# Shaping a nanobody against Leptospira FlgA

The surface this nanobody covers is a patch of strands, bordered by an acidic loop and a short stretch of helix. It belongs to the flagella basal body P-ring formation protein FlgA C-terminal domain-containing protein of Leptospira interrogans. The binder meets it with three variable loops, CDR1 to CDR3, and part of its framework. All structures and binding outcomes here are computed predictions, not measurements.

Target sequence: MHIDWTIKDSKHEKVLSTFRIFSKGRDFIPEAVVRSVSKILASIPPSGSVLKVKDEDLIVNVGALDGLKKGSKIQIYNSSGKSGEATIEEIDYFLSRAVPDNGINGLKTISEGDRIFWKR

Starting binder: EVQLVESGGGVVQPGGSLRLSCAASGFTISRSRTYWYRQAAGIERELIARIMASGSTEYVDSVKGRFTISRDNSENTMYLQMNSLRAEDTGLYYCAKPLSDYPADFEKIWGQGTLVTVSS

Folding the sequences together gives this model.
């Protein structure tokens, strides 16, 4: 038996993700899989990188599945140290748009490939 | 249908003031971030200011302290108050809103523009 998941943005009718969950036996395996994934994610330090620097905002390669939510603060680093701070404004499963805390001008010190970190 | 209509452009002397309007229809302006761009001859449109749904405002350095965004939610209209105008402020001024809420979508819906000429 399997369950196909389709994750949609209910406001825009856009498909965000699809995946299949298999259930066997007495329904214990799906719960154990979810619990295992949760434990693995909790043991990984929360980090990611800047994918794009655009006119006014950043795209980062982390999203809701990494524990981010709208309003989450992120810290941004390059090889010379901290290059900026930003706040998550829009969020998808694997991507987010982040707004620089110093506004539009805060982008001047941030480059694609810079590392990002946040608190759980 | 989503539409943005700019007005209030004109000819003004250096040091003068103008107030631009951006009348919105087909969406609620207080629920979206909205932008002012300008375009001088031979140059790509440049972002100059934005107002977030929260009401927070951001400006590029070249206009900070001289330009002020505001909005009247009952009239569904955004404004740009431009003071201490300079010759380099001459151009076609556009308002815009995001096409969608998806993080990686930087496309915008644009108005037709209103011309500002700063000349003696």
């Amino acid at each position: 038996m399997h369950i196909d998941w389709t994750i949609k943005d209910s406001k825009h009718e856009k498909v965000l993700s699809t995946f299949r969950i298999f259930s066997k036996g007495r329904d214990f395996i799906p719960e154990a899989v979810v619990r295992s994934v949760s434990k693995i994610l909790a043991s990984i330090p929360p980090s990611g990188s800047v994918l794009k620097v655009k006119d006014e905002d950043l795209i980062v390669n982390v999203g809701a599945l990494d524990g981010l939510k709208k309003g989450s603060k992120i810290q941004i680093y390059n090889s010379s140290g901290k290059s900026g701070e930003a706040t998550i404004e829009e969020i998808d499963y694997f991507l987010s748009r982040a707004v620089p805390d110093n506004g539009i001008n805060g982008l001047k010190t941030i480059s694609e490939g810079d590392r990002i970190f946040w608190k759980r | 249908e989503v539409q943005l209509v700019e007005s209030g452009g004109g000819v003004v002397q250096p040091g003068g003031s103008l107030r631009l309007s951006c009348a919105a229809s087909g969406f609620t302006i207080s629920r979206s971030r909205t932008y002012w761009y300008r375009q001088a001859a031979g140059i790509e449109r440049e972002l100059i200011a934005r107002i977030m749904a929260s009401g927070s405002t951001e400006y590029v350095d070249s206009v900070k302290g001289r330009f002020t965004i505001s909005r009247d939610n009952s009239e569904n209209t955004m404004y740009l108050q431009m003071n201490s105008l300079r010759a380099e402020d001459t151009g076609l001024y556009y308002c815009a809103k995001p096409l969608s809420d998806y993080p990686a979508d930087f496309e915008k819906i644009w108005g037709q523009g209103t011309l500002v000429t700063v000349s003696s």

Numbering runs sequentially along each chain, following no antibody scheme. Every change is to the binder, and each candidate is built on and compared with the incumbent, the best design so far.

## The binder's loops on the strands and acidic loop

Pro103→Leu alters a CDR3 residue that rests against target Glu90, Ile91, Asp92, Ser96 and Arg97, with a backbone hydrogen bond to Arg97. The change is worth a look, because it impairs predicted binding, and proline stays. The candidate cannot be placed reliably, but proline's ring may hold a bend that leucine does not.

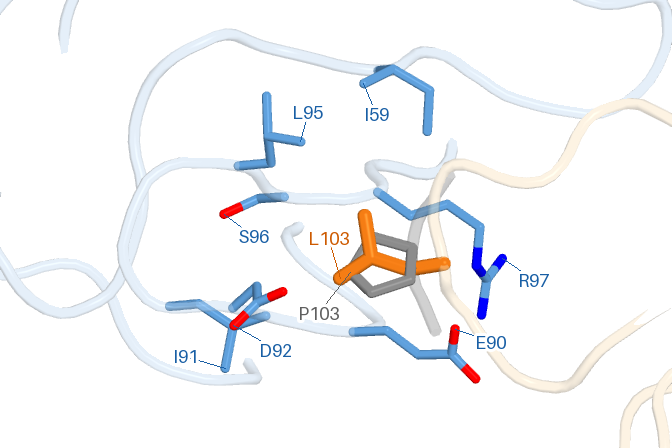
Pro103→Leu near target Glu90, Ile91, Asp92 and Arg97, with the old side chain gray, the new one orange and target residues blue. Here and below, any dashes link polar atoms that lie close in one sampled model; only those that persist from model to model count as bonds in the text.

Lys108→Leu replaces the CDR3 lysine that forms a salt bridge with target Glu56. With this change, predicted affinity falls sharply, so lysine is kept. No dependable bound arrangement emerges. Leucine is shorter and uncharged, and probably leaves the target's carboxylate short of a partner.

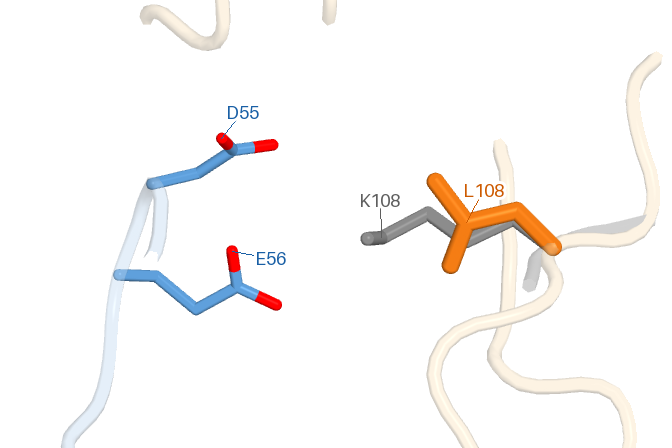
Lys108→Leu, laid onto the incumbent's pose, beside target Asp55 and Glu56.

Arg33→Tyr acts on CDR1, where the arginine pairs with target Glu90 but also lies near the like charge of target Arg97. On the matter of this swap, modelled binding suffers badly, and arginine remains. The new contacts are uncertain. The attraction to nearby acids plausibly outweighs any repulsion from Arg97.

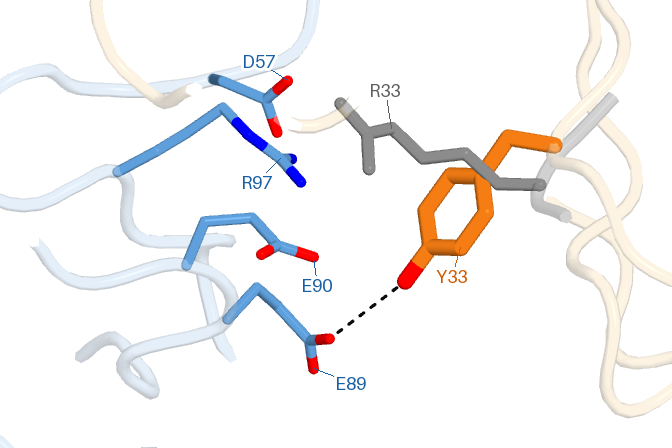
Arg33→Tyr among target Asp57, Glu89, Glu90 and Arg97.

Met52→Phe changes a CDR2 residue lying against target Glu89. Carrying it, the nanobody is predicted to be a stronger binder, and it becomes the incumbent. The ring packs against target Val99 instead, while binder Phe106 gains contact with target Asp57. Valine likely offers a better partner for a hydrophobic side chain than glutamate does.

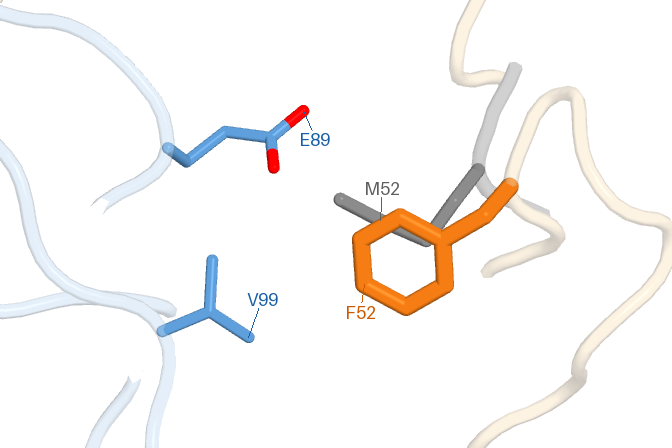
Met52→Phe with target Glu89 and Val99.

## CDR1 among the target's glutamates

Tyr35→Asn removes a ring that both leans on target Glu56 and hydrogen-bonds to it. The variant's computed affinity, set against the incumbent, comes out behind, and the change is dropped. Asn35 makes no lasting contact, probably because it is too short. Other contacts shift as well: binder Arg33 trades target Glu89 for Asp57, while binder Tyr59 and Asp61 lose their respective links to target Asn105 and Lys108.

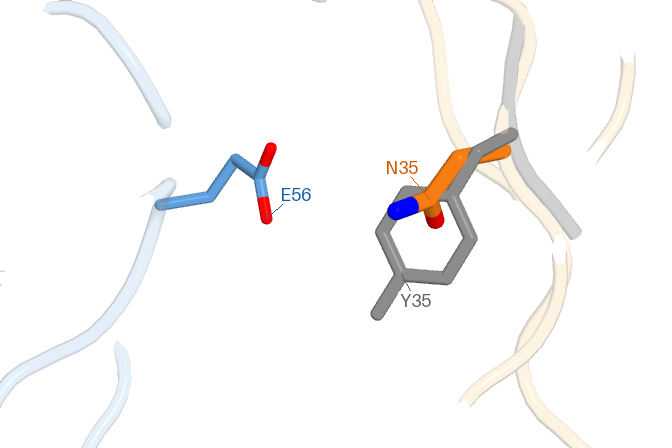
Tyr35→Asn beside target Glu56.

Arg33→Ala trims away a side chain that now bridges to target Glu89 and Glu90. It deserves attention because it weakens predicted binding, and the incumbent stands. There is no trustworthy structure to inspect. Since alanine is too small to crowd anything, the loss of arginine's charge and reach is the likely cause.

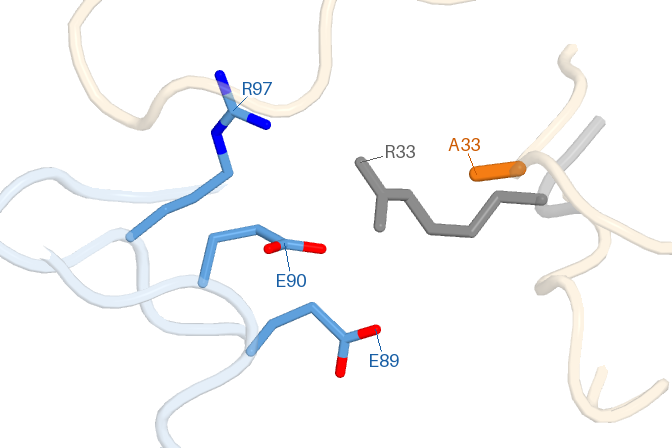
Arg33→Ala with target Glu89, Glu90 and Arg97.

## CDR3 around target Arg97

Pro103→Gly takes away the ring seated on target Glu90 to Asp92 and Leu95 to Arg97. Through this change, expected affinity falls steeply, and proline is retained. The binder's position is unresolved. Glycine offers more backbone freedom and less surface, so this result and the leucine one suggest that the site favors a compact, rigid residue.

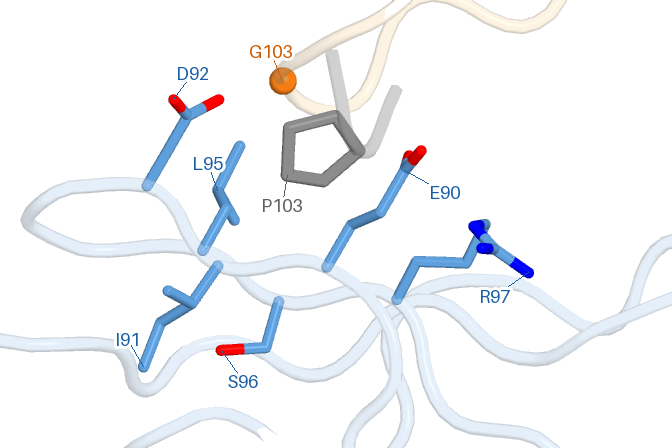
Pro103→Gly against target Glu90 to Asp92 and Leu95 to Arg97.

Asp105→Asn neutralizes a binder residue whose backbone hydrogen-bonds to target Arg97. Here predicted binding is essentially unaffected, and the incumbent keeps aspartate. The backbone bond survives, as it can without a charged side chain. Binder Arg33 loses target Glu89 and binder Phe106 loses target Asp57, at no evident net cost.

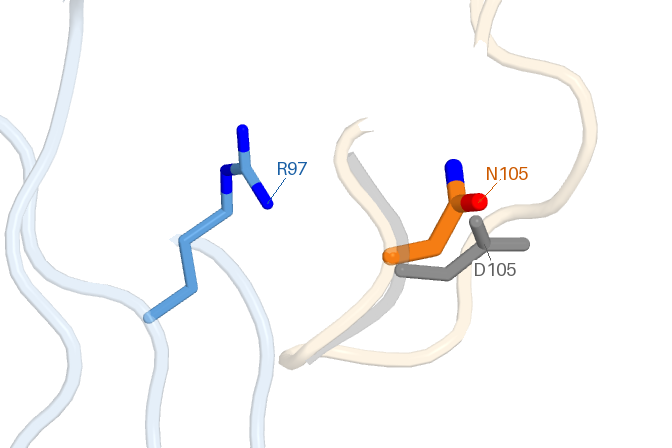
Asp105→Asn next to target Arg97.

Asp105→Glu/Phe106→Trp lengthens that same backbone-bonded residue and enlarges its neighbor, which nestles among target Lys54, Glu56, Asp57, Ile59 and Arg97. Carrying both, the nanobody is expected to be a far weaker binder, and neither is kept. It has no reliable placement. Tryptophan may be too large for the niche, but the two effects cannot be separated.

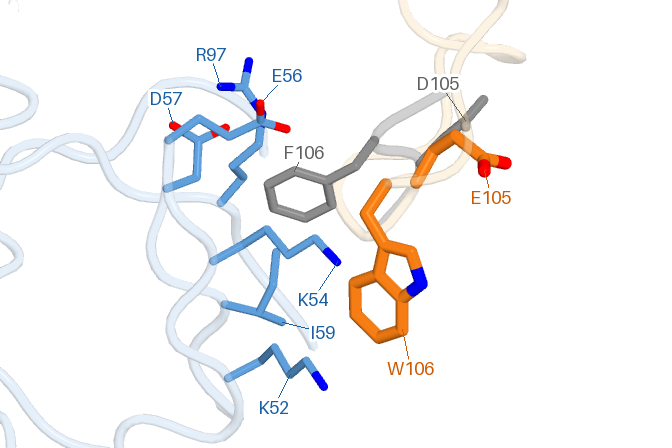
Asp105→Glu/Phe106→Trp near target Lys54, Glu56, Asp57, Ile59 and Arg97.

Phe106→Arg puts a charge in place of the ring in that niche, between the target's acidic loop and its Ile59 and Arg97. Modelled affinity comes out far behind the incumbent's, so phenylalanine stays. New contacts cannot be assigned. Despite the nearby acids, arginine may be repelled by target Lys54 and Arg97, and it probably replaces the ring's nonpolar packing poorly.

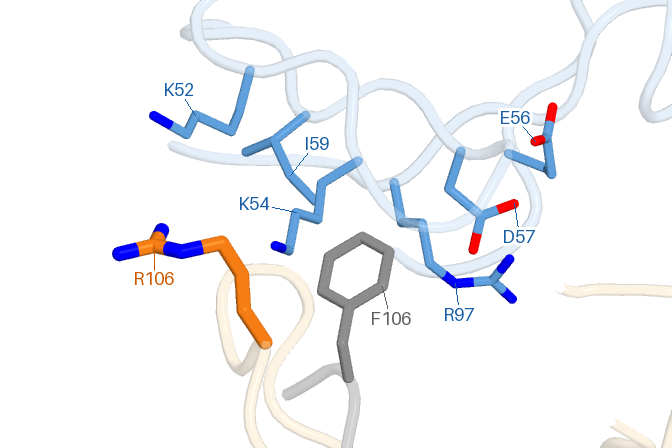
Phe106→Arg among target Lys54, Glu56, Asp57, Ile59 and Arg97.

## CDR1 and CDR2 around target Glu56

Tyr35→Phe deletes only the hydroxyl from the ring that touches and hydrogen-bonds to target Glu56. It is worth a look, because it improves predicted binding, giving a new incumbent. Phe35 still lies against Glu56, and binder Tyr37 now meets target Asp55. Binder Arg33 leaves target Glu89 and Glu90 for Glu56, while binder Pro103 loses its backbone bond to target Arg97. Removing the hydroxyl may free Glu56 for a charged partner while preserving the packing that asparagine lacks.

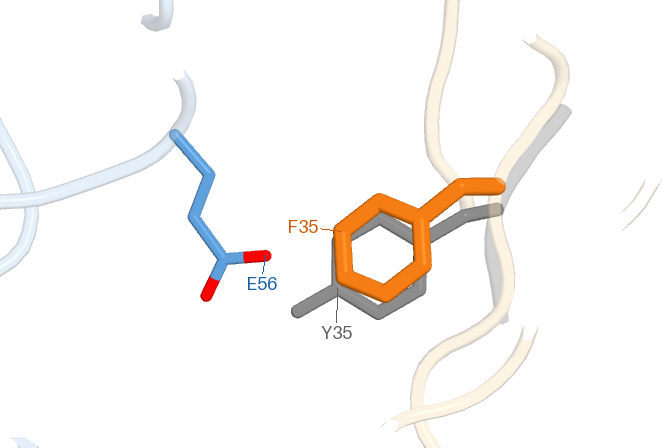
Tyr35→Phe beside target Glu56.

Ser32→Tyr/Ala53→Pro alters residues in CDR1 and CDR2 that have no persistent contact with the target. With this pair, computed affinity rises, and both are carried forward. Neither new residue holds a contact either, though binder Arg33 and Pro103 gain packing against target Arg97. The effect may be indirect, through loop shape or stiffness, and neither change can be credited alone.

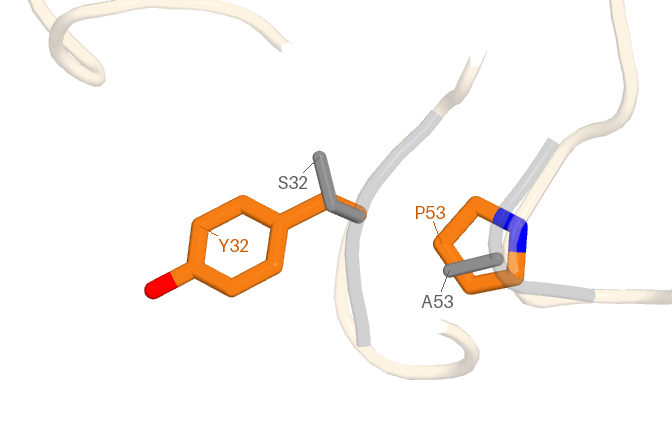
Ser32→Tyr/Ala53→Pro, with no target residue close enough to be drawn.

Arg33→Lys/Arg50→Tyr replaces two arginines that form salt bridges with target Glu56. Binder Arg50 also pairs with target Asp57, hydrogen-bonds to the Glu56 backbone and touches target Ile104. As for this combination, predicted binding suffers greatly, and both arginines remain. No convincing complex is obtained. Tyrosine removes a charge and lysine offers fewer hydrogen-bond donors, so either or both could be responsible.

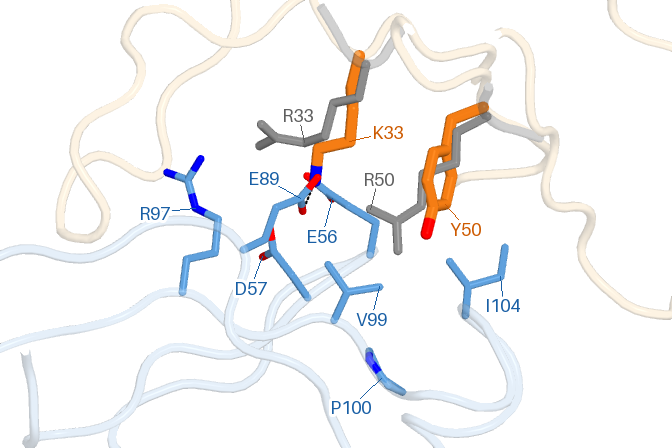
Arg33→Lys/Arg50→Tyr near target Glu56, Asp57, Arg97 and Ile104.

Arg33→Phe exchanges the arginine that pairs with target Glu56 and lies along target Arg97. Carrying it, the nanobody is modelled as a much weaker binder, and it is set aside. Its bound geometry is uncertain. A ring could in principle stack on Arg97, but as with tyrosine and alanine, the missing positive charge seems to matter more.

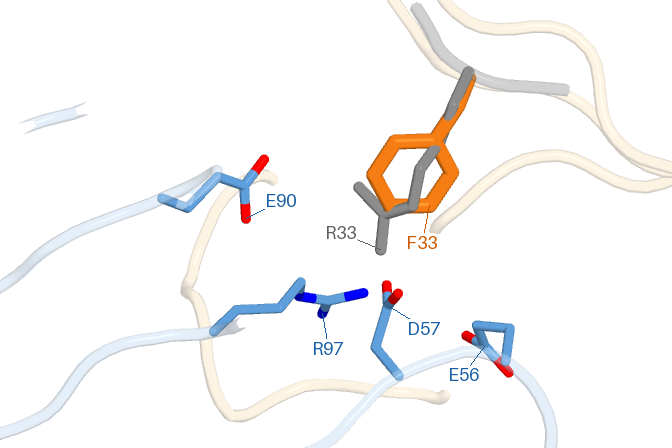
Arg33→Phe among target Glu56, Asp57, Glu90 and Arg97.

## Across the strands to the helix

Asp101→Thr removes a CDR3 charge that only grazes target Glu90. The variant's predicted affinity comes out about even with the incumbent's, and aspartate is retained. Threonine likewise just brushes Glu90, suggesting that any repulsion between the two acids is too weak to matter much.

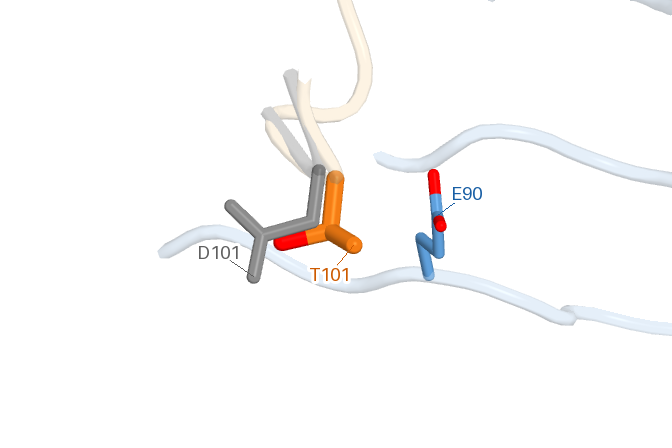
Asp101→Thr near target Glu90.

Phe35→Tyr/Pro103→Met restores the hydroxyl on the ring touching target Glu56 and replaces the proline on target Glu90 to Asp92, Ser96 and Arg97. The pair merits a look, because it severely impairs computed binding, and it is not kept. Tyr35 regains its hydrogen bond, and Met103 adds contact with target Leu95 and a backbone bond to Arg97. However, binder Arg33 loses target Glu56, and binder Arg50 loses target Ile104. Competition for Glu56 and a looser CDR3 may both contribute, so added contacts need not mean a better interface.

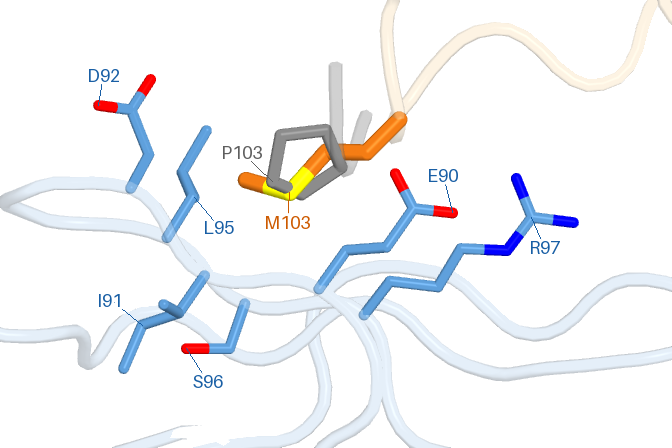
Pro103→Met against target Glu90 to Asp92 and Leu95 to Arg97.

Tyr59→Lys/Lys108→Tyr changes a CDR2 residue whose backbone bonds to target Asn105, along with the CDR3 lysine paired with target Glu56. Through these changes, predicted affinity falls a long way, and the incumbent holds. The candidate's contacts cannot be read with confidence. Losing the salt bridge would fit the Lys108→Leu result, though position 59 may share the blame.

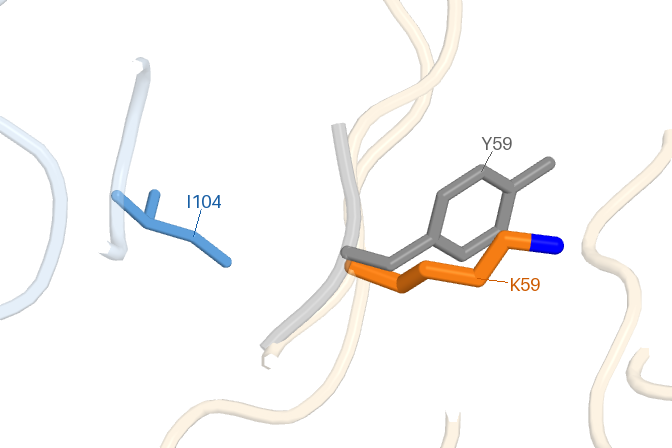
Tyr59→Lys beside target Ile104.

## The whole interface

The best design overall carries Ser32→Tyr/Tyr35→Phe/Met52→Phe/Ala53→Pro. It is predicted to bind far better than the start, with moderate confidence in the modelled interface.

Final binder: EVQLVESGGGVVQPGGSLRLSCAASGFTISRYRTFWYRQAAGIERELIARIFPSGSTEYVDSVKGRFTISRDNSENTMYLQMNSLRAEDTGLYYCAKPLSDYPADFEKIWGQGTLVTVSS

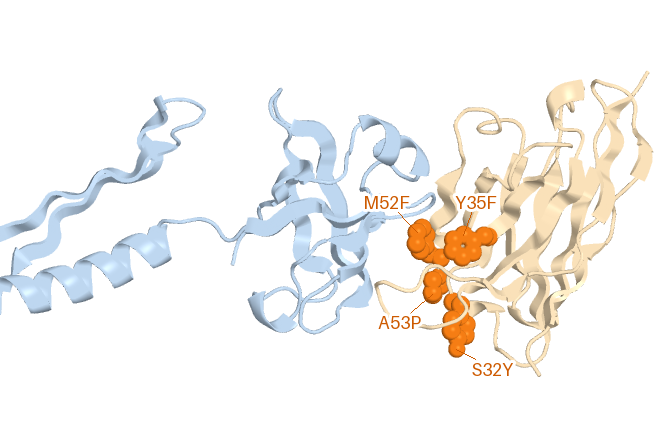
The whole final complex, with the target pale blue, the binder pale orange and the side chains that differ from the start as orange spheres.

The predictions favor a binder that surrounds target Glu56 with positive charge, supplied by its Arg33, Arg50 and Lys108. Beside them, binder position 35 does best as an aromatic ring without a hydroxyl. On the target's strands, the preference is for a rigid proline at binder position 103, with phenylalanine at 106 filling the niche beside the acidic loop. Binder Glu58, Tyr59 and Asp61 hold the helix, and binder Tyr37 and Leu47 cover target Asp55, although no candidate tests these residues singly.

Around this core, the predictions favor binder Phe52, even though its contact with target Val99 is not evident in the final complex, and Tyr32 with Pro53 as a pair. Binder positions 101 and 105 tolerate the neutral polar replacements tried. The things to avoid are stripping positive charge from around the acidic loop, shrinking binder position 35 to a small polar residue, replacing the binder's Pro103, and putting a positive charge, or possibly extra bulk, in place of its Phe106.